The target is the SOS cell division inhibitor from Marinobacter, or possibly one domain of it.

Target sequence: MANPENLLSDLDQLQDELALALDNQDWERLGQLNARVRPTVEPLMAELEQGRLDATLVRERLEALNRFVAEADAAAVKARDEAKASLKGVSQNRNAAKTYQNVSSNRQR

Starting antibody Fv, with its heavy (H:) and light (L:) chains each numbered sequentially: VH: EVQLVESGGGLVQPGGSLRLSCSASGFSFQFHHMHWVRQVPGKGLVWISFTWLSGGTTAYADSVRGRFIISRDNAKNTLYLEMNNLRGEDTAVYYCARDLLSRHDWGQGTLVTVSS VL: DIQLTQSPDSLAVSLGERATINCKSSQSLYSSGYRRNRLNWYQQRPGQPPRLLIHWASNRASGVPDRFSGSGFGTDFTLTITSLQAEDVAIYYCQQSLQMPRTFGQGTKLEIK

Predicted complex (target, then binder):
């Protein structure tokens, strides 16, 4: 059984990989990593509910994820807008927008 | 290109204080854990402190707890180590390191010498 | 705290031969959530900062030659250098990234025989 410190380390590892994917503008990798957020956070929330984890530690990490998602969304929107200007086509923007919307929609879950 | 540049090392008397800085560039500093690791010349690597992304969560090795204070300024992309009540055993090269997870970069180090 | 013990403390190997360095952890480094062993290997040449060789016990870092490989699971890990080169003279450290504080092995000095 993983202890609460191991669960925090799993989230920290995920945050590190998310940050590197954003630095590299690797939108596909960001989408893949974003799918791991919920499975990584849920065990932490369970430990928090049971009183085995300091709420301050979890809140700080969730706040950092919120800031990250906001920055990633802004970067994705900017990349989509630049691609739209370059391609001058609705069908190309639909493909790019679907990629960006996947990143954006994960924030709402 | 990730760069980490430590500064602020030097000679200090026992009981004295010193403040190290680490300037970071080439990555989104605010989204990475930052660490200080030291190495006594001729000896192994010893982790001494960590600060999380916002600076709200910190951790220290027992040997420095209560004497050293890690902090970060995300607006300036700078990591700090305030070292107080220095002892001879604190003599080492101090490295700034990013993450220490599955990817990490290290600075070149800054030497701190604690001697009468 | 997780303690890491390397063996041997020093090792002399002929050019072109195989060097094997072991790292034993006081606790399992396997993360079931990430399905990875959280063990890194570093090379430190004289006068230089550490350089990452291997992460997740067996994944070579970018730019690291194929002659470096890592293996192991749980508490027992091995770094292998299969065709030793003169530039491989260094001190090698294992490090765990499962928990804070991050901890290092005591180091293994590799020399040419």
């Amino acid at each position: 059984m993983a202890n609460p410190e191991n669960l925090l380390s799993d989230l920290d590892q995920l945050q590190d990989e998310l940050a590197l994917a954003l630095d590299n503008q690797d939108w596909e990798r960001l989408g893949q990593l974003n799918a791991r957020v919920r499975p990584t956070v849920e065990p932490l929330m369970a430990e928090l509910e049971q009183g085995r984890l300091d709420a301050t530690l979890v809140r700080e990490r969730l706040e950092a994820l919120n800031r990250f998602v906001a920055e990633a969304d802004a970067a994705a929107v900017k990349a989509r807008d630049e691609a739209k200007a370059s391609l001058k086509g609705v069908s190309q923007n639909r493909n790019a927008a679907k990629t960006y919307q996947n990143v954006s929609s994960n924030r709402q879950r | 290109e990730v760069q980490l540049v430590e500064s602020g090392g030097g000679l200090v008397q026992p009981g004295g204080s010193l403040r190290l800085s680490c300037s970071a560039s080439g990555f989104s500093f605010q989204f990475h854990h930052m660490h200080w690791v030291r190495q006594v010349p001729g000896k192994g690597l010893v982790w001494i402190s960590f600060t999380w992304l916002s600076g709200g969560t910190t951790a220290y090795a027992d040997s420095v707890r209560g004497r050293f204070i890690i902090s970060r300024d995300n607006a300036k992309n700078t990591l700090y180590l305030e070292m107080n009540n220095l002892r001879g055993e604190d003599t080492a090269v101090y490295y700034c390191a990013r993450d220490l997870l599955s990817r990490h970069d290290w600075g070149q180090g800054t030497l701190v010498t604690v001697s009468s | 705290d997780i303690q890491l013990t390397q063996s041997p403390d020093s090792l002399a190997v002929s050019l072109g031969e195989r060097a094997t360095i072991n790292c034993k952890s006081s606790q399992s480094l396997y993360s079931s959530g990430y399905r990875r062993n959280r063990l890194n290997w570093y090379q430190q040449r004289p006068g230089q900062p550490p350089r990452l060789l291997i992460h997740w016990a067996s994944n070579r870092a970018s730019g690291v030659p194929d002659r470096f490989s890592g293996s192991g699971f749980g508490t027992d890990f091995t770094l292998t250098i299969t065709s030793l080169q003169a530039e491989d003279v260094a001190i090698y450290y294992c490090q765990q990234s499962l928990q804070m504080p991050r901890t290092f092995g005591q180091g293994t000095k590799l020399e040419i025989k």

Every structure and every effect on binding described here comes from computation, not from experiment.

If H:Phe27Tyr + H:Ser28Asn + H:Ser54Lys + H:Leu101Lys goes ahead, the running best, here the starting design, is predicted to remain the better binder. Before the edits, H:Ser28 hydrogen-bonds to target Asp23, and H:Leu101 in CDR-H3 rests against target Gln13 and Asp16. H:Phe27 and H:Ser54 only graze the target. The variant cannot be placed on the target with confidence, so there are no new contacts to compare and no single edit can be blamed. The set is dropped.

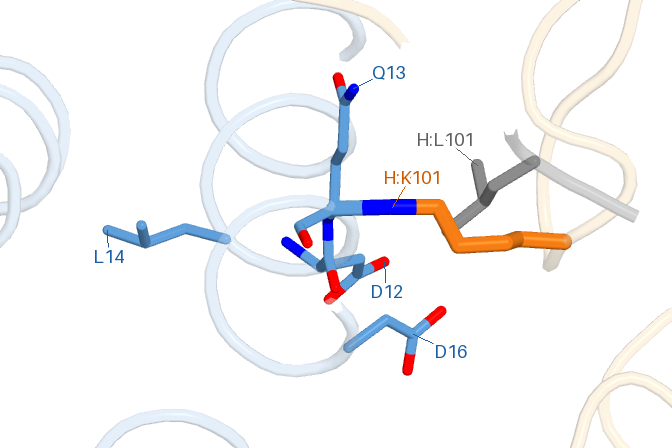
H:Leu101Lys is shown near target Asp12, Gln13, Leu14 and Asp16, with the old side chain in gray, the new one in orange and the target's residues in blue. Each close-up shows one of several predicted models, with close polar atoms joined by dashes; the discussion ignores those that don't recur across predictions.

The next variant carries H:Phe31Gly, and is predicted to fall far short of the running best in binding the target. The ring of H:Phe31, in CDR-H1, lies against target Arg67, Phe68 and Glu71, where it can meet another aromatic ring and the carbon stems of the charged side chains. Glycine removes all of that surface and makes the loop more flexible, and the model finds no reliable binding position. The ring is probably an anchor, and it stays.

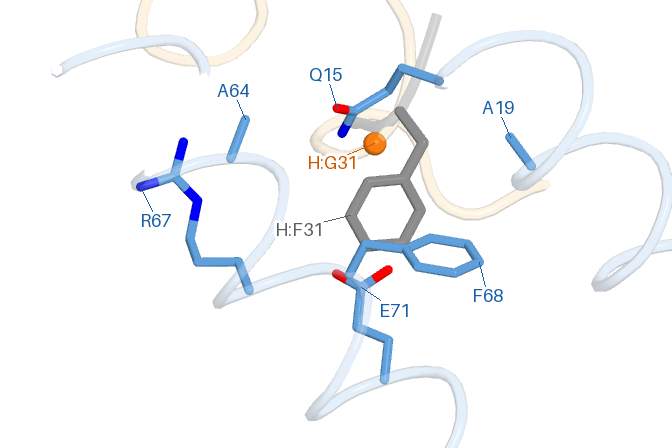
H:Phe31Gly is shown with target Gln15, Ala19, Ala64, Arg67, Phe68 and Glu71.

With H:Ser28Asn, the binder is predicted to bind the target more tightly. Serine at this CDR-H1 position already hydrogen-bonds to target Asp23. Asparagine keeps that interaction and adds a hydrogen bond through the backbone. Its amide is a good donor for a carboxylate, and the gain may come from how the loop settles against Asp23, since backbone bonding is not unique to asparagine. This variant becomes the running best.

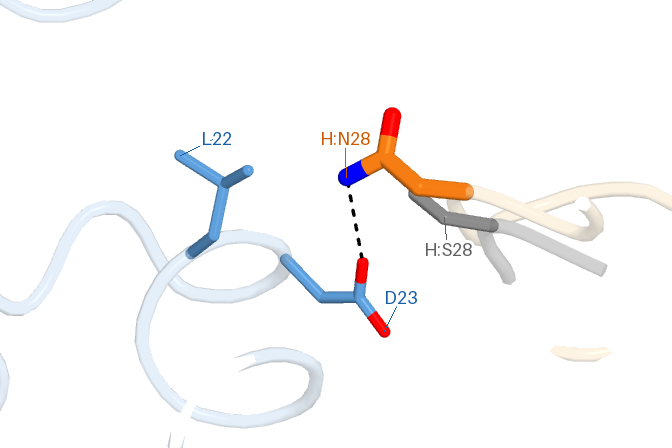
H:Ser28Asn is shown beside target Leu22 and Asp23.

H:His33Asn, compared with the running best, is predicted to leave affinity about the same. H:His33 in CDR-H1 leans on target Asp12, whereas the smaller asparagine makes no lasting contact. Elsewhere, H:Asn28 fits more closely against target Asp23. Either the histidine contact is worth little or the two changes offset each other. With no clear gain, histidine is kept.

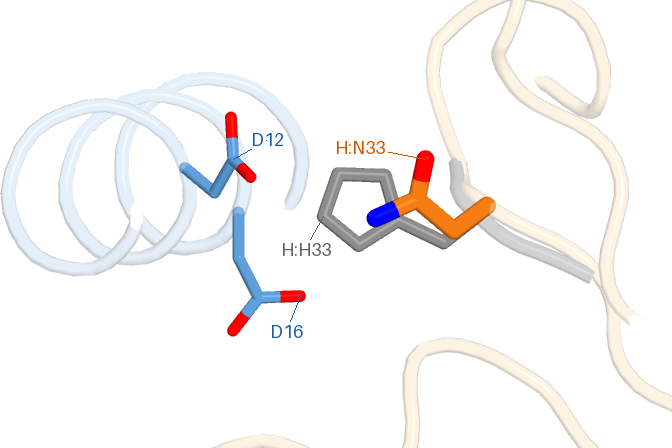
H:His33Asn is shown with target Asp12 and Asp16.

If H:Trp52Tyr goes ahead, the running best is expected to be outperformed by a wide margin. In CDR-H2, the tryptophan spans target Asp12, Glu60 and Arg61. Tyrosine gives up Asp12, keeps Glu60 and Arg61, and touches Ala64. A smaller aromatic ring may sit more comfortably along this helix while still covering the stems of its charged residues, although so modest a change in contacts does not fully explain so large a gain. H:Tyr52 joins H:Asn28 in the running best.

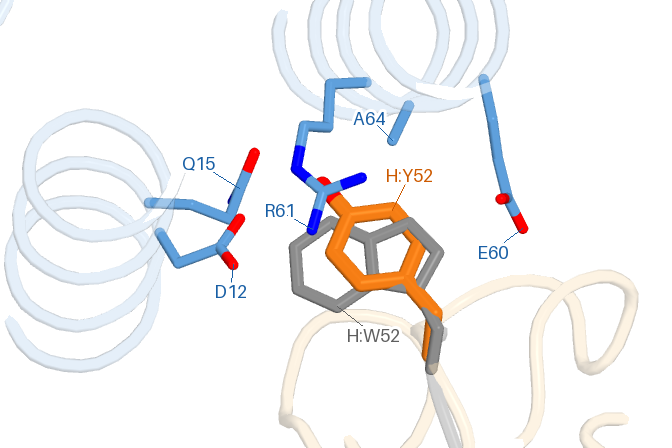
H:Trp52Tyr is shown among target Asp12, Gln15, Glu60, Arg61 and Ala64.

A variant carrying H:Asn28Asp + H:Tyr52Arg + H:Leu101Tyr + L:Tyr34Phe is predicted to bind far less well than the running best. No trustworthy complex emerges, so only the old contacts offer clues. Aspartate at H:28 would put a negative charge beside target Asp23, and arginine at H:52 a positive one beside target Arg61. Tyrosine at H:101 adds bulk where leucine fits against target Asp12, Gln13 and Asp16. In CDR-L1, phenylalanine lacks the hydroxyl with which L:Tyr34 can hydrogen-bond to target Glu17. Any of these could contribute, and none is carried forward.

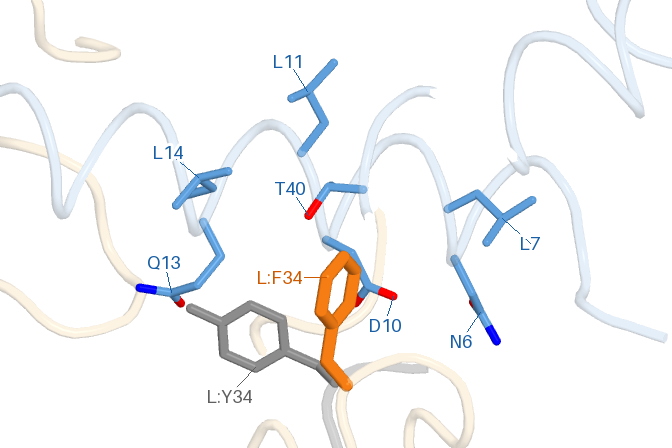
L:Tyr34Phe is shown with the variant laid onto the earlier design's pose, near target Asp10, Leu11, Gln13 and Leu14.

With H:Phe27Tyr + H:Phe31Asp + L:Ser31Pro + L:Arg38Thr, the modelled binder holds the target far less tightly. It also docks differently. H:Asp31 forms a salt bridge with target Arg67, but loses the ring's contacts with target Leu22, Phe68 and Glu71. L:Pro31 loses the serine's hydrogen bond to target Asp10. L:Arg38 had a salt bridge to that same aspartate and a hydrogen bond to target Ser9, while threonine ends up against target Leu20. H:Tyr27 makes no stable contact. The new charge pair apparently cannot make up for the combined losses, and the running best stands.

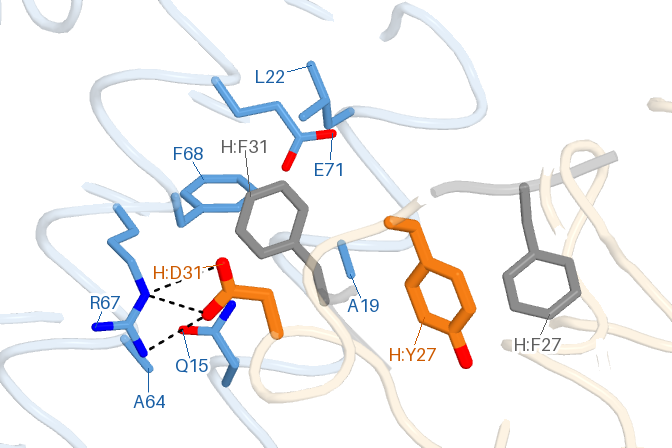
H:Phe31Asp and H:Phe27Tyr are shown with target residues including Ala19, Leu22, Arg67, Phe68 and Glu71.

L:Tyr34Gln, compared with the running best, is predicted to roughly preserve affinity. The tyrosine lies against target Asp10 and Gln13 and hydrogen-bonds to Glu17. Glutamine stays against Asp10 and Gln13, and trades the Glu17 bond for hydrogen bonds to the target's Asp10 backbone and Arg36. Its amide can both donate and accept, which suits this polar patch, and the exchange looks about even. The running best keeps tyrosine.

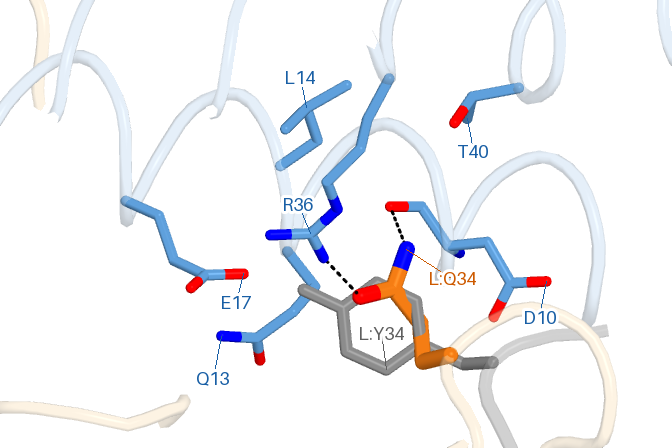
L:Tyr34Gln is shown with target Asp10, Gln13, Leu14, Glu17, Arg36 and Thr40.

If H:Phe27Met + H:Leu53Gly + H:Ser102Ala + L:Arg38Asp goes ahead, the running best is predicted to be much the better binder. H:Met27 brushes target Asp23, as phenylalanine did. H:Gly53 loses the leucine's contact with target Gln15, and H:Ala102 loses the serine's hydrogen bond to target Gln13. L:Asp38 hydrogen-bonds to Gln13, but gives up the arginine's bonds to target Ser9 and Asp10. Neighboring residues gain some contacts and lose others. Reversing a charge near the acidic Asp10 is a plausible cause, but it is not tested alone. All these edits are discarded.

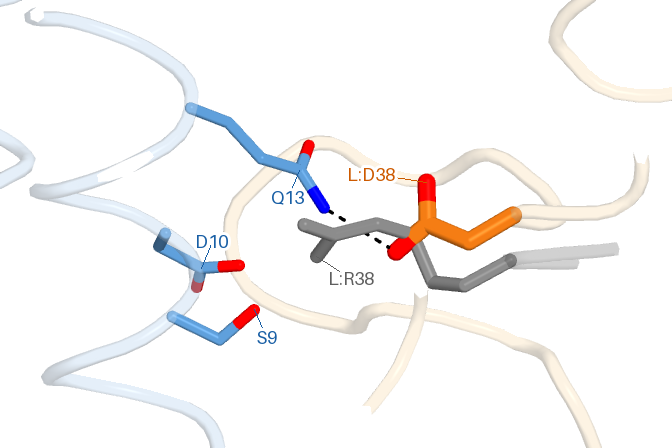
L:Arg38Asp is shown with target Ser9, Asp10 and Gln13.

The variant with H:Phe31Ile is predicted to underperform the running best by a long way. Isoleucine touches target Ala19 in place of the Leu22, Arg67, Phe68 and Glu71 patch that phenylalanine covers. The loop's other contacts shift too: H:Asn28 lets go of target Asp23 and, along with H:Gln30, hydrogen-bonds to target Glu71. Taken with the glycine result, this suggests that the site needs the reach and flat face of a ring, and that hydrophobicity alone is not enough. H:Phe31 is retained.

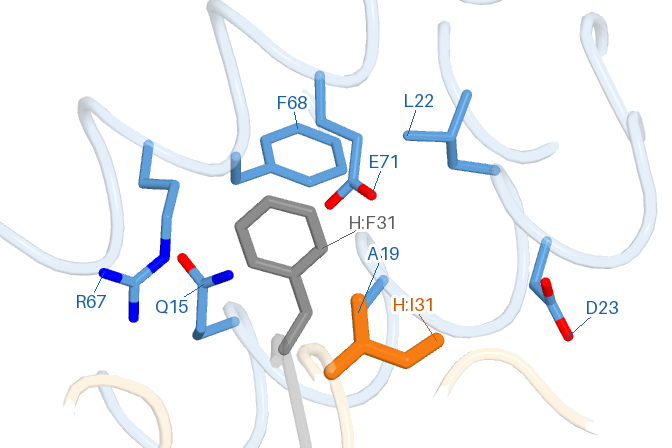
H:Phe31Ile is shown with target Gln15, Ala19, Leu22, Asp23, Arg67, Phe68 and Glu71.

With H:Ser54Thr + H:Leu100Val + H:Ser102Gly + L:Tyr34Gln, the binder is expected to grip the target more tightly. In CDR-H2, H:Thr54 keeps the serine's hydrogen bond to target Glu60 and, with an extra methyl group, also nestles against Glu60 and Ala64. In CDR-H3, H:Val100 makes a nonpolar contact with target Leu20 where leucine had no consistent partner. H:Gly102 gives up a hydrogen bond to target Gln13, but L:Gln34 now bonds to that residue and to the backbone of target Ser9, leaving Glu17.

Nearby, H:Leu101 gains a backbone hydrogen bond to target Asp16, while H:His32, H:His33 and H:Asp99 each lose some contact. Because L:Tyr34Gln was neutral alone, the gain probably depends on the heavy-chain edits or on the combination. The whole set enters the running best.

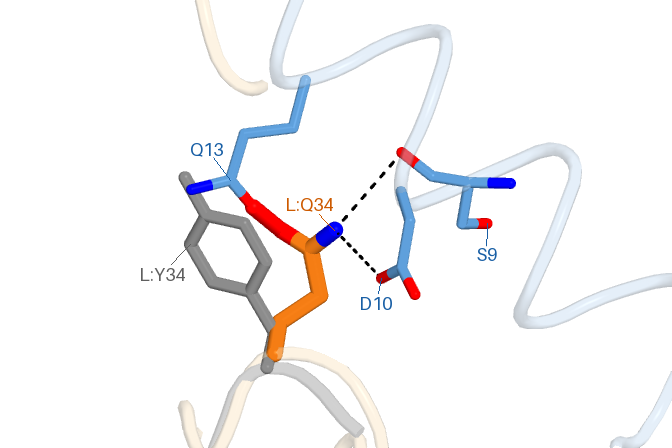
L:Tyr34Gln is shown with the old binder laid onto the new pose, beside target Ser9, Asp10 and Gln13.

H:Leu53Met, compared with the running best, is predicted to make little difference to affinity. Both side chains lie against target Gln15 and Ala64. They are nonpolar and similar in size, so this CDR-H2 position seems to accept either the branched or the straight shape. Leucine stays.

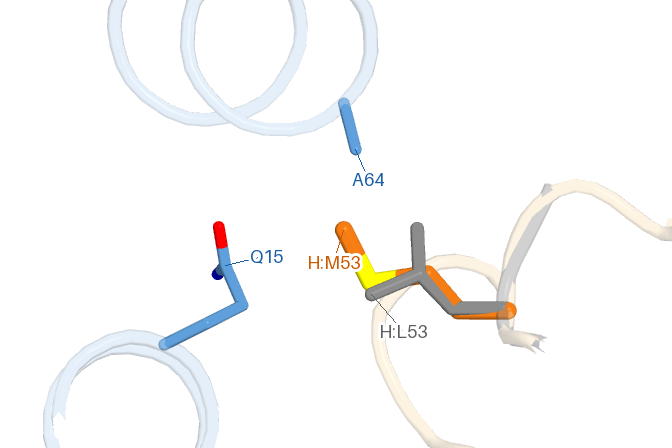
H:Leu53Met is shown with target Gln15 and Ala64.

If H:Phe27Tyr + H:Asn28Ser + H:Tyr52Thr + L:Arg38Pro goes ahead, the running best is expected to remain far ahead as a binder. H:Tyr27 still only skims target Asp23, and H:Ser28 reproduces the asparagine's hydrogen bonds to it, including the backbone one. L:Arg38 has only a faint contact with target Gln13 in the running best, and proline has none. H:Thr52 hydrogen-bonds to target Glu60 but loses the ring's contact with Arg61, while H:Gly56 and H:Thr57 lose their backbone bonds to Glu60. The contacts point toward a loosened CDR-H2, though proline could also distort the light chain. The variant is set aside.

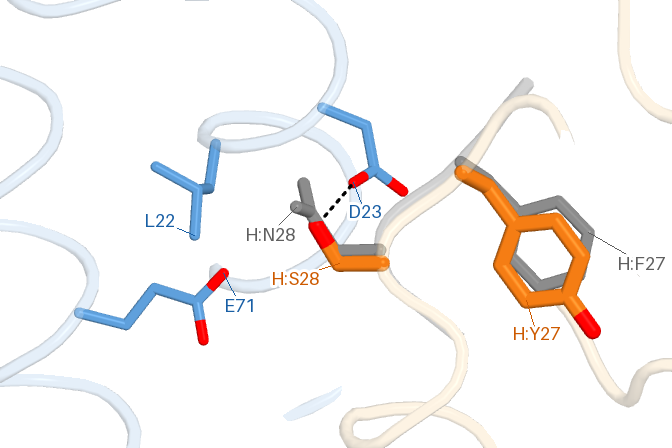
H:Asn28Ser and H:Phe27Tyr are shown with target Leu22, Asp23 and Glu71.

A variant carrying L:Ser32Ala is predicted to match the running best in binding the target. This CDR-L1 serine only just reaches target Asn6, and alanine makes no persistent contact. A hydroxyl at the rim of the interface, with no firm partner, probably contributes little. The edit is not kept.

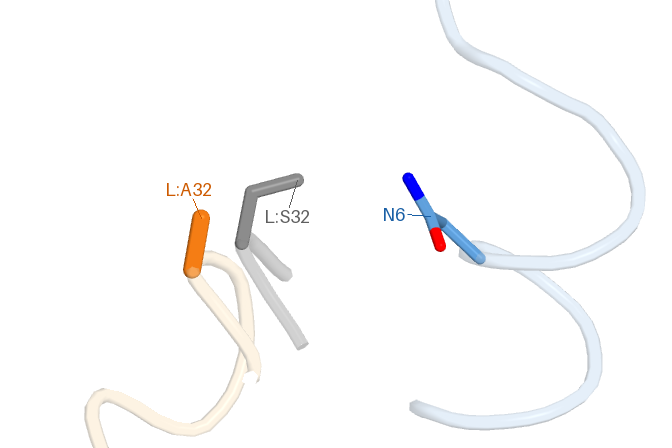
L:Ser32Ala is shown near target Asn6.

With H:Phe27Arg, the binder is predicted to bind the target less tightly. Phenylalanine hardly meets target Asp23, and arginine forms no salt bridge there, merely grazing target Gln25. The larger changes lie elsewhere. H:Gln30 gains contact with target Arg67, but H:Asn28 loses its backbone bond to Asp23, and H:Leu101 loses both its contact with target Gln13 and its backbone bond to Asp16. H:Phe27 may therefore support the shape of CDR-H1, and through it the way the whole binder sits. It remains in place.

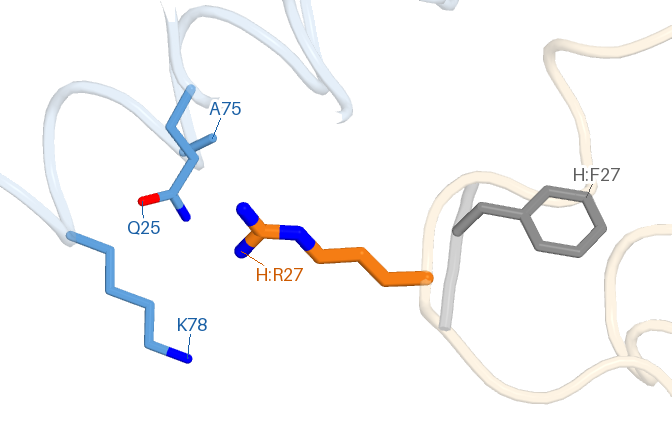
H:Phe27Arg is shown with the old binder laid onto the new pose, near target Gln25, Ala75 and Lys78.

L:Gly33Leu, compared with the running best, is predicted to keep affinity about level. Glycine in CDR-L1 scarcely reaches target Asp10, while leucine lies against both Asn6 and Asp10. These polar residues probably offer little reward to a hydrophobic side chain, so more contact need not mean a better interface. Glycine is kept.

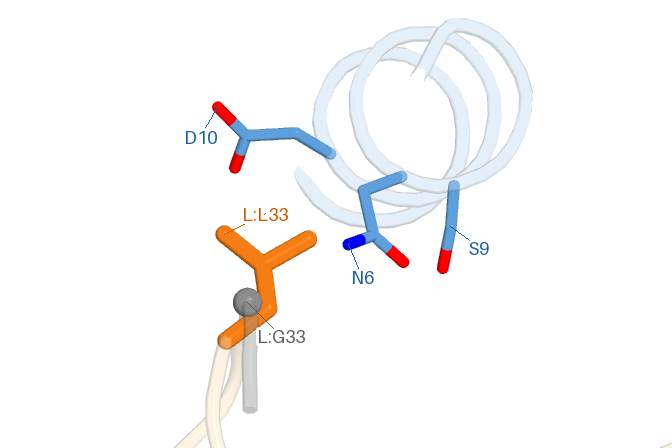
L:Gly33Leu is shown with target Asn6, Ser9 and Asp10.

The best design overall carries H:Ser28Asn + H:Trp52Tyr + H:Ser54Thr + H:Leu100Val + H:Ser102Gly + L:Tyr34Gln. It is predicted to bind far better than the starting design, and its interface is modelled with confidence.

Final sequence: VH: EVQLVESGGGLVQPGGSLRLSCSASGFNFQFHHMHWVRQVPGKGLVWISFTYLTGGTTAYADSVRGRFIISRDNAKNTLYLEMNNLRGEDTAVYYCARDVLGRHDWGQGTLVTVSS VL: DIQLTQSPDSLAVSLGERATINCKSSQSLYSSGQRRNRLNWYQQRPGQPPRLLIHWASNRASGVPDRFSGSGFGTDFTLTITSLQAEDVAIYYCQQSLQMPRTFGQGTKLEIK

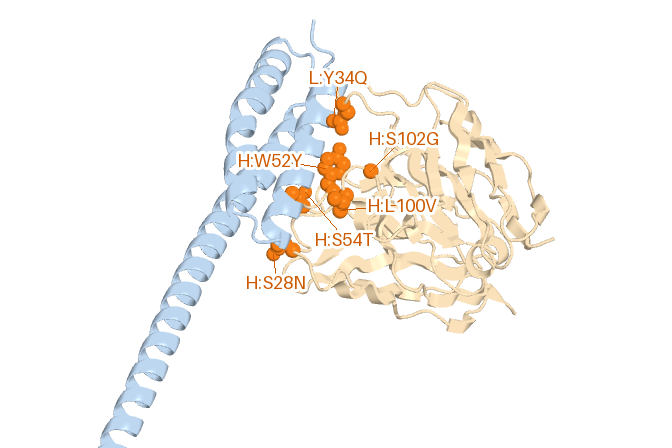
The whole final complex is shown with the target in pale blue, the binder in pale orange and the side chains that differ from the start as orange spheres.

The predictions favor a binder that meets this target's helices mainly through its heavy chain, with two well-fitted aromatic rings: phenylalanine at H:31 against target Leu22, Arg67, Phe68 and Glu71, and tyrosine, in preference to tryptophan, at H:52 against target Glu60 and Arg61. Around the rings, they favor hydrogen-bond donors facing the target's carboxylates. H:Asn28 and H:His32 bond to Asp23, which also forms a salt bridge with H:Arg98, and H:Thr54, H:Gly56 and H:Thr57 bond to Glu60.

Modest nonpolar side chains fill out the modelled interface, with leucine or methionine at H:53 by target Gln15 and Ala64, H:Val100 on Leu20, and H:Leu101 along Gln13, Asp16 and Glu17. The valine, like H:Thr54, is supported only as part of a group of edits. On the light chain, either glutamine or tyrosine at L:34 can serve target Gln13, and the edits tried at L:32 and L:33 matter little.

The predictions argue most clearly against removing the ring at H:31 or putting arginine at H:27. Less certainly, because those edits come in groups, they discourage losing the ring at H:52, replacing L:Arg38, and placing new acidic side chains near target Asp10 or Asp23.